Researcher: The target is CheW, a chemotaxis protein from Novosphingobium. The site is mostly strands, with hydrophobic and charged side chains close together.

Target sequence: MSRECIIFEVEGQSFALDIGTIREIRDWSPLTRVPGLPADVVGVTNDHGAILPVIDLSLRLGWNPIADSESHSIIIVQFDDHTCALVVEQIGDLVLIDEDALQPPPELGNSAAAGSALRFIEGLAPFREGMVQLLNIAALTEDCVMHRLHSA

Starting minibinder, 84 residues: PETRREERRRMLRLAIKLIKLLRKLGLRGKNFRFRLAKDDDDGDGDFYVKIYPGDEDLSPEERKEYIFTYEELEKFVEELAKRQ

This is the structural model for those sequences.
Amino acid sequence: MSRECIIFEVEGQSFALDIGTIREIRDWSPLTRVPGLPADVVGVTNDHGAILPVIDLSLRLGWNPIADSESHSIIIVQFDDHTCALVVEQIGDLVLIDEDALQPPPELGNSAAAGSALRFIEGLAPFREGMVQLLNIAALTEDCVMHRLHSA
Amino acid sequence: PETRREERRRMLRLAIKLIKLLRKLGLRGKNFRFRLAKDDDDGDGDFYVKIYPGDEDLSPEERKEYIFTYEELEKFVEELAKRQ
């Protein structure tokens, strides 16, 4: 009934990522840029010979881009056959999230951008004095460059 | 099937704990990579955590990989935790 997650920050908001989906954690370093990538894919990185898209999670959620900083991190995540990388600002603690405390994301507003970004959030749960947002890794990894090409 | 998945999760949990300890102690190395290795097979049975620099300007000796089994990593994390 509990899910073990790593907490991290983006734009002052707390996010959670199921530890079972994490393949690698790296300190941020400059990325290889490739023309023609979607706006929220800020570059590519090498994973043992495979080229992975690097997603700016802030941009994907509809916010400002994450600034370049060596204090930031890159998390390589895998779900099923899909692998991608996420840029995040600050890696925090390991926590247990009570699945019974997860609430579905609210359906406020009817903009396509808000609705689209909400598909990347599995749920919200109380955390410290606010809320933590549990990422929907299946949705994030399916919406990578490779998956988007097959869907189109 | 679940046994190998649980081994992978156990190793990754220790690796994340190590990352956080290194950050707390101010020992976080530039461009280090913490990777679960040998997760692509198999019949072998042993999982490893590889810790290696991402900085490509290093000499061959500075690019050395540190490879930990579960027991080695657990011991290393315990020793680091005592330095707080």

Modeller: All structures and binding effects here are computed, and would take experiments to confirm.

Researcher: Can you tell me whether L12F with R35Y improves or worsens binding?

Modeller: Worsens it, by prediction, so the start remains the current lead. On the binder's first helix, Phe12 keeps leucine's contacts with target Ile19 and Ile22, adding Ile25 and Leu94. On its first strand, however, Tyr35 loses arginine's salt bridges to target Glu24 and Asp47 and its hydrogen bond to His48. That loss may outweigh the extra packing.

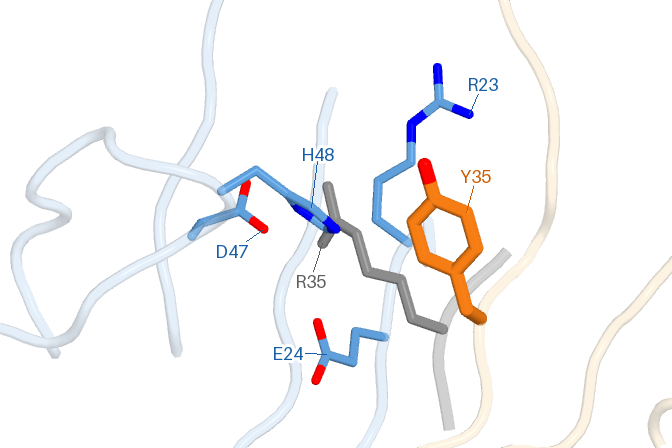
R35Y near target Arg23, Glu24, Asp47 and His48, with the old side chain gray, the new orange and the target blue. Only one of the repeated predictions is pictured each time, with dashes for its possible hydrogen bonds; the text follows the consensus of the predictions, so the two can differ.

Researcher: Would the K17R variant be a stronger or a weaker candidate?

Modeller: Neither; its predicted binding is similar, and it is set aside. Neither lysine nor arginine at this helix position makes a lasting target contact.

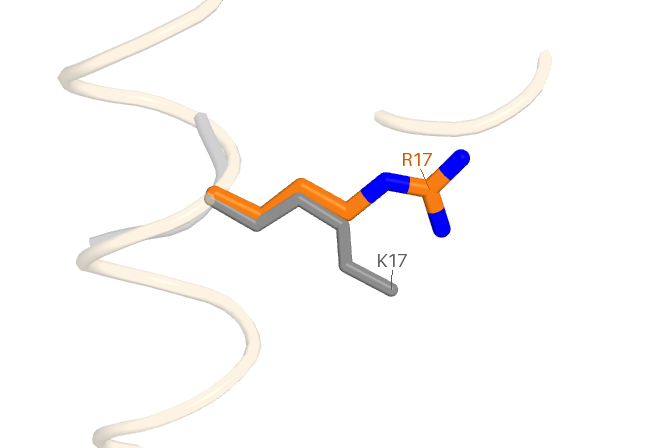
K17R, with the old binder overlaid on the new pose.

Researcher: Does I16M with K20S help or hurt?

Modeller: Hurts, in the model. On the helix, Met16 lies against target Ile6 and Leu94, as isoleucine does, but short Ser20 loses lysine's salt bridge to target Asp93 and its contact with Gly92. The missing bridge is a plausible cause, though the binder also shifts.

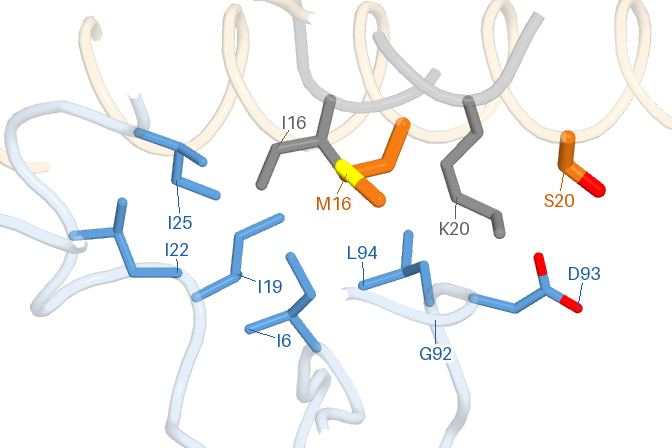
I16M and K20S near target Ile6, Gly92, Asp93 and Leu94.

Researcher: Does L12F with L36I improve or worsen binding?

Modeller: Neither; the prediction looks neutral, so the start stays. Phe12 again reaches more hydrophobic surface, and strand residue 36 goes from grazing target Arg23 to backbone pairing with Ile25. But the binder shifts, and its Ile19 leaves target Ile25, perhaps cancelling those gains.

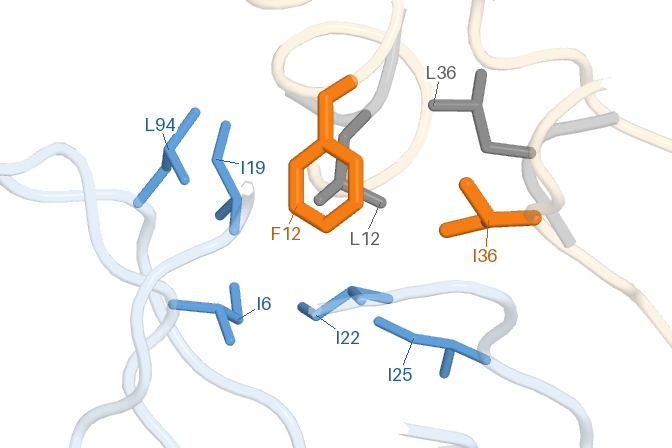
L12F and L36I near target Ile19, Ile22, Ile25 and Leu94, with the old binder overlaid.

Researcher: Would K82R make a stronger or a weaker candidate?

Modeller: Neither; it is modelled as equivalent and not kept. This position on the binder's second helix has no stable target contact with either side chain.

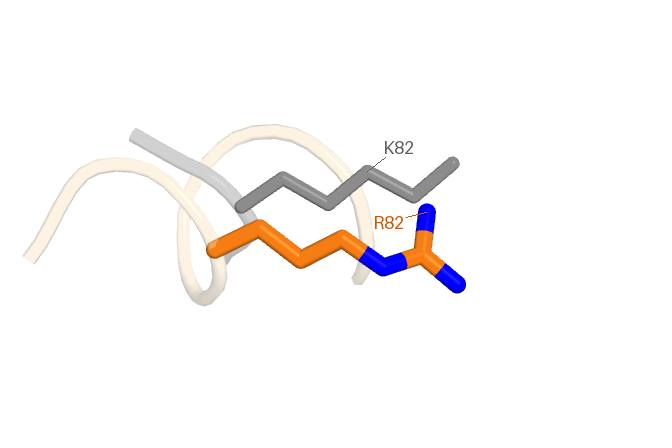
K82R, with no target residue close enough to draw.

Researcher: Do L12K, R28S and N31Q help or hurt?

Modeller: They are predicted to hurt. No reliable bound arrangement emerges, so the new contacts are unknown. In the current lead, Leu12 rests against target Ile19 and Ile22, where a charge would probably be costly. The loop swaps could also matter: binder Arg28 skims target Asp27, and Asn31 makes a backbone hydrogen bond to it.

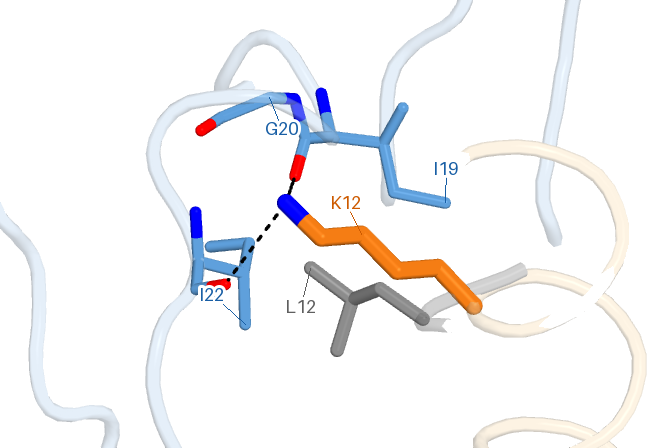
L12K near target Ile19, Gly20 and Ile22.

Researcher: Can you tell me whether L36V improves or worsens binding?

Modeller: Improves it, by prediction, and this becomes the current lead. Valine, like leucine, only grazes target Arg23, so its own contacts don't explain the gain. Tyr52, on the binder's second strand, now leans on target Glu24, suggesting an indirect effect.

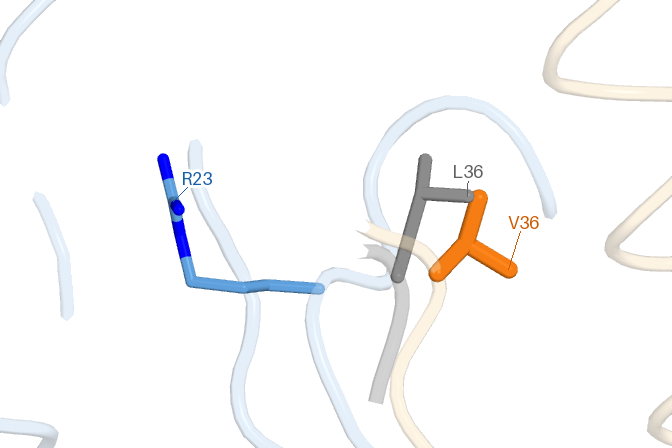
L36V near target Arg23.

Researcher: Would I19Y, K24R and F34I make a stronger or a weaker candidate?

Modeller: Stronger, the model suggests, and all three carry forward. On the helix, Tyr19 keeps isoleucine's contact with target Ile25, adds Arg26 and Ile91, and hydrogen-bonds to Asp27, Ser73 and the Arg26 backbone. A ring tipped with a hydroxyl seems suited to this partly polar patch. On the strand, Ile34 keeps the backbone bond to target Ile25 and adds packing there. Binder residue 24 stays unengaged. No single swap can take the credit.

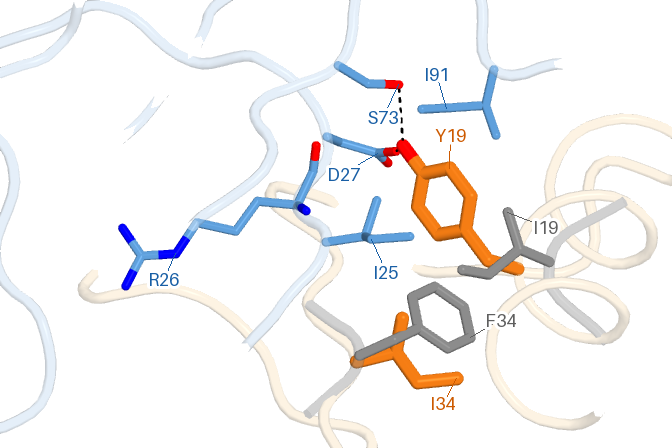
I19Y and F34I near target Ile25, Arg26, Asp27, Ser73 and Ile91.

Researcher: Does I34R help or hurt?

Modeller: Hurts badly, in the prediction. Residue 34 abandons its packing and backbone pairing with target Ile25, instead pairing and forming a salt bridge with Asp27 as the binder moves. The charge probably suits the hydrophobic spot poorly and pulls the strand out of register.

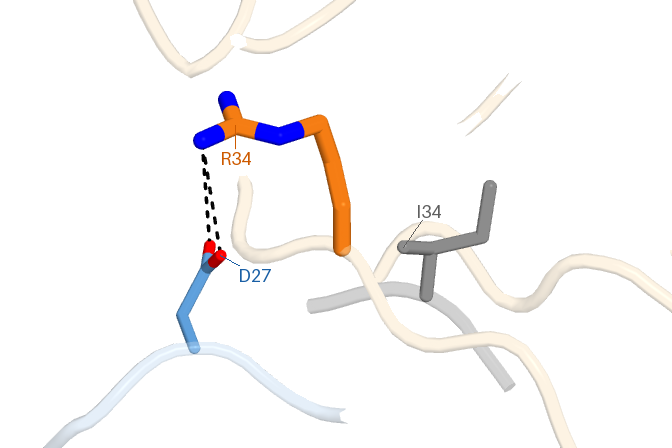
I34R near target Asp27, with the old binder overlaid.

Researcher: Does R28N improve or worsen binding?

Modeller: Neither; it is computed as neutral, and Arg28 stays. The loop's salt bridge to target Asp27 becomes a hydrogen bond, so an uncharged polar partner may suffice.

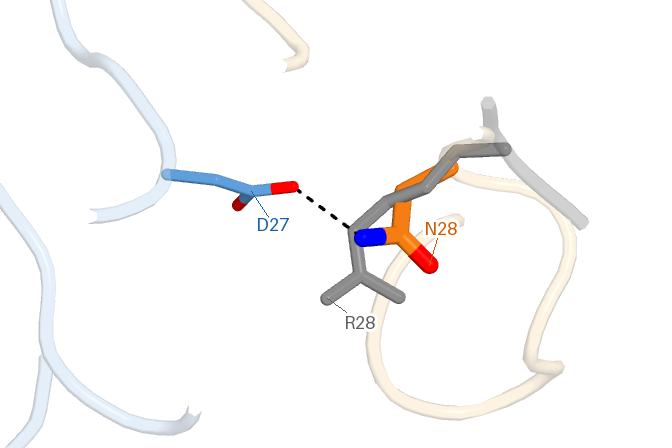
R28N near target Asp27.

Researcher: Would the G29F variant be stronger or weaker?

Modeller: Weaker, by prediction. Either loop residue only brushes target Asp27, but binder Tyr52 loses its hold on target Glu24 and His48. Glycine may allow a loop shape that phenylalanine disturbs.

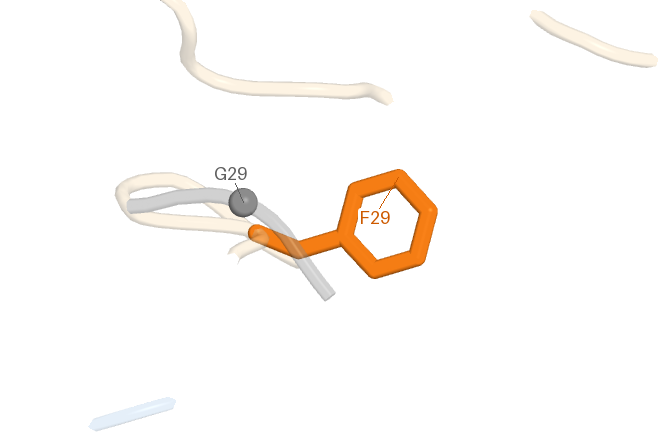
G29F, with no target residue close enough to draw.

Researcher: Do R23Y, F32L and Y52A help or hurt?

Modeller: They are expected to hurt. On the binder's helix, Tyr23 still bonds to the target Ser71 backbone but loses arginine's salt bridge to Asp27. On the strand, Leu32 keeps backbone pairing with target Asp27 without phenylalanine's packing. Binder Ala52 gives up target Glu24 and His48. Any of these losses could contribute.

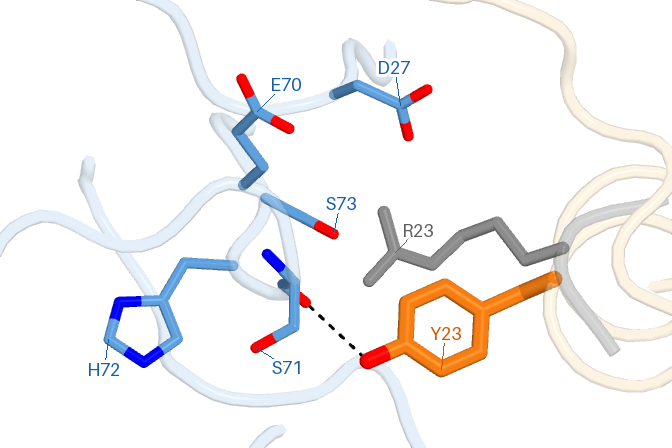
R23Y near target Asp27, Glu70, Ser71, His72 and Ser73.

Researcher: Do K20R, R28K and R35S improve or worsen binding?

Modeller: Worsen it, in the model. Binder Arg20 preserves the bridge to target Asp93, but Lys28 loses the one to target Asp27. Binder Ser35 merely touches target Glu24, without arginine's bridges to Glu24 and Asp47. Together with the first trial, this suggests Arg35 matters, though neither isolates it.

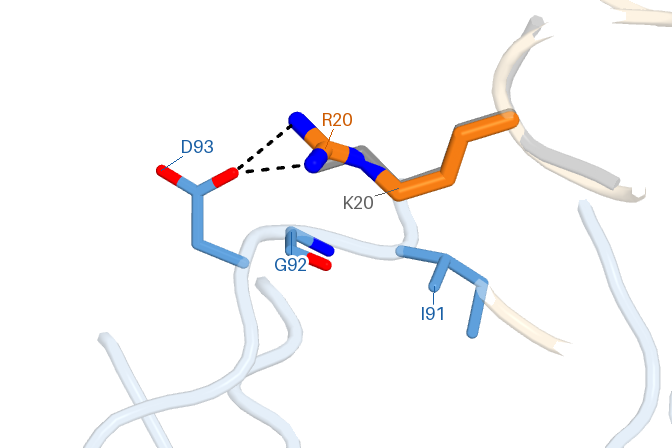
K20R near target Ile91, Gly92 and Asp93.

Researcher: Would A15L with K17R make a stronger or a weaker candidate?

Modeller: Stronger, by prediction, and both join the current lead. On the helix, Leu15 reaches target Ile25, which alanine does not, while residue 17 still has no target partner. Since K17R alone looks neutral on the starting design, the added hydrophobic packing is the likelier cause.

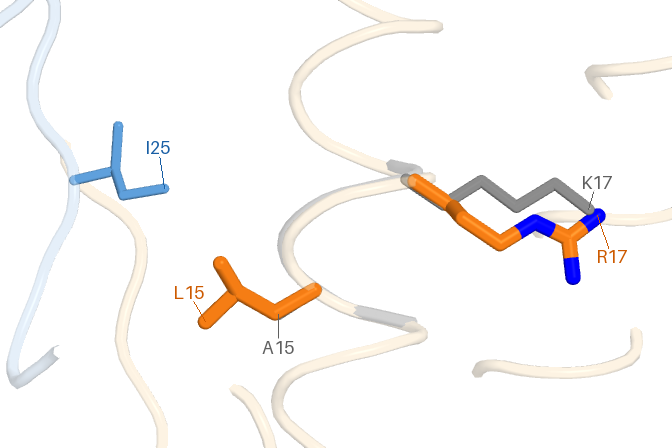
A15L and K17R, with target Ile25.

Researcher: Do K20R, R23K and A37R help or hurt?

Modeller: They hurt predicted binding greatly. Binder Arg20 and Lys23 retain the bridges to target Asp93 and Asp27, and strand residue 37 goes from no contact to brushing target His48. These contacts don't explain so large a drop. Elsewhere, binder Ile34 stops packing against target Ile25 and binder Tyr52 loses target Glu24, so the strands may sit less well.

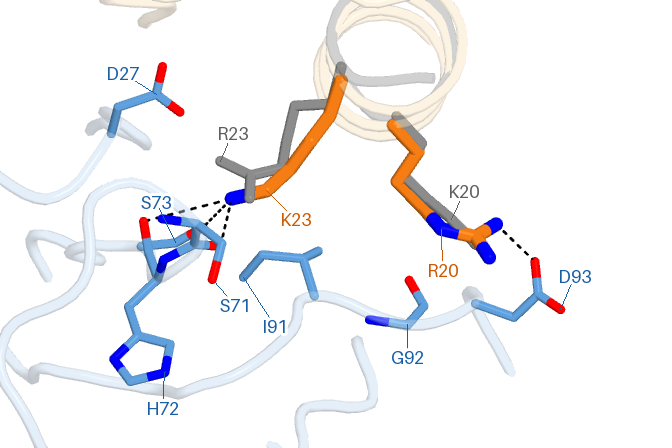
R23K and K20R near target Asp27, Ser71, Ser73, Gly92 and Asp93.

Researcher: Can you tell me whether D39E improves or worsens binding?

Modeller: Neither; it looks neutral in the model and is left out. Neither acidic side chain engages the target from this strand position.

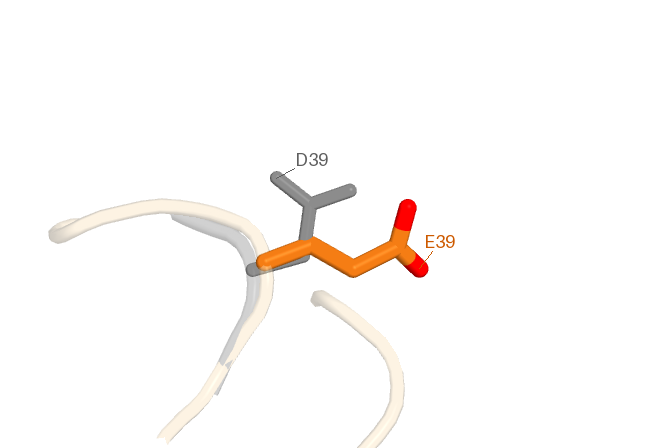
D39E, with no target residue close enough to draw.

Researcher: Which design comes out best overall?

Modeller: The one carrying A15L, K17R, I19Y, K24R, F34I and L36V. It is predicted to bind far better than the start, with a confidently modelled interface.

Final sequence: PETRREERRRMLRLLIRLYKLLRRLGLRGKNFRIRVAKDDDDGDGDFYVKIYPGDEDLSPEERKEYIFTYEELEKFVEELAKRQ

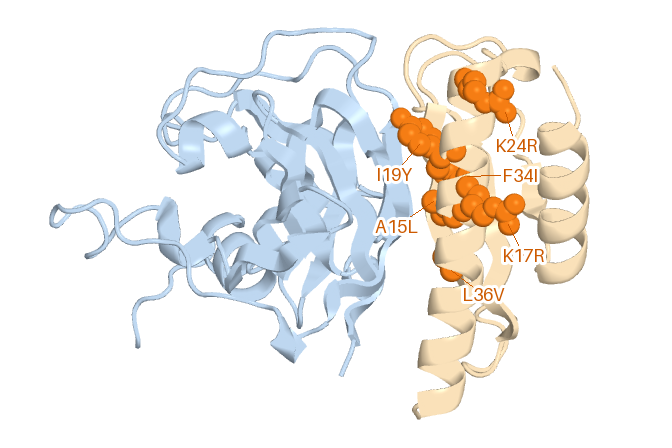
The final complex, with the target pale blue, the binder pale orange and changed side chains as orange spheres.

Researcher: What does this target want from a binder?

Modeller: The predictions favor a helix whose hydrophobic Leu12, Leu15 and Ile16 cover target Ile6, Ile19, Ile22, Ile25 and Leu94, with binder Tyr19 both packing and hydrogen-bonding at the patch's edge. Alongside, they favor a strand pairing through binder Phe32 and Ile34 with the backbone of target Asp27 and Ile25, plus a compact valine at 36. Around this core, the binder's positive Lys20, Arg23 and Arg35 meet target Asp93, Asp27 and the Glu24–Asp47 pair respectively, while binder Tyr52 lies against target Glu24 and His48.

They disfavor arginine at binder position 34 and phenylalanine in place of Gly29. With less certainty, because those swaps come in groups, they also disfavor a charge at 12, losing the positive charge at 20, 23 or 35, and shortening Tyr52.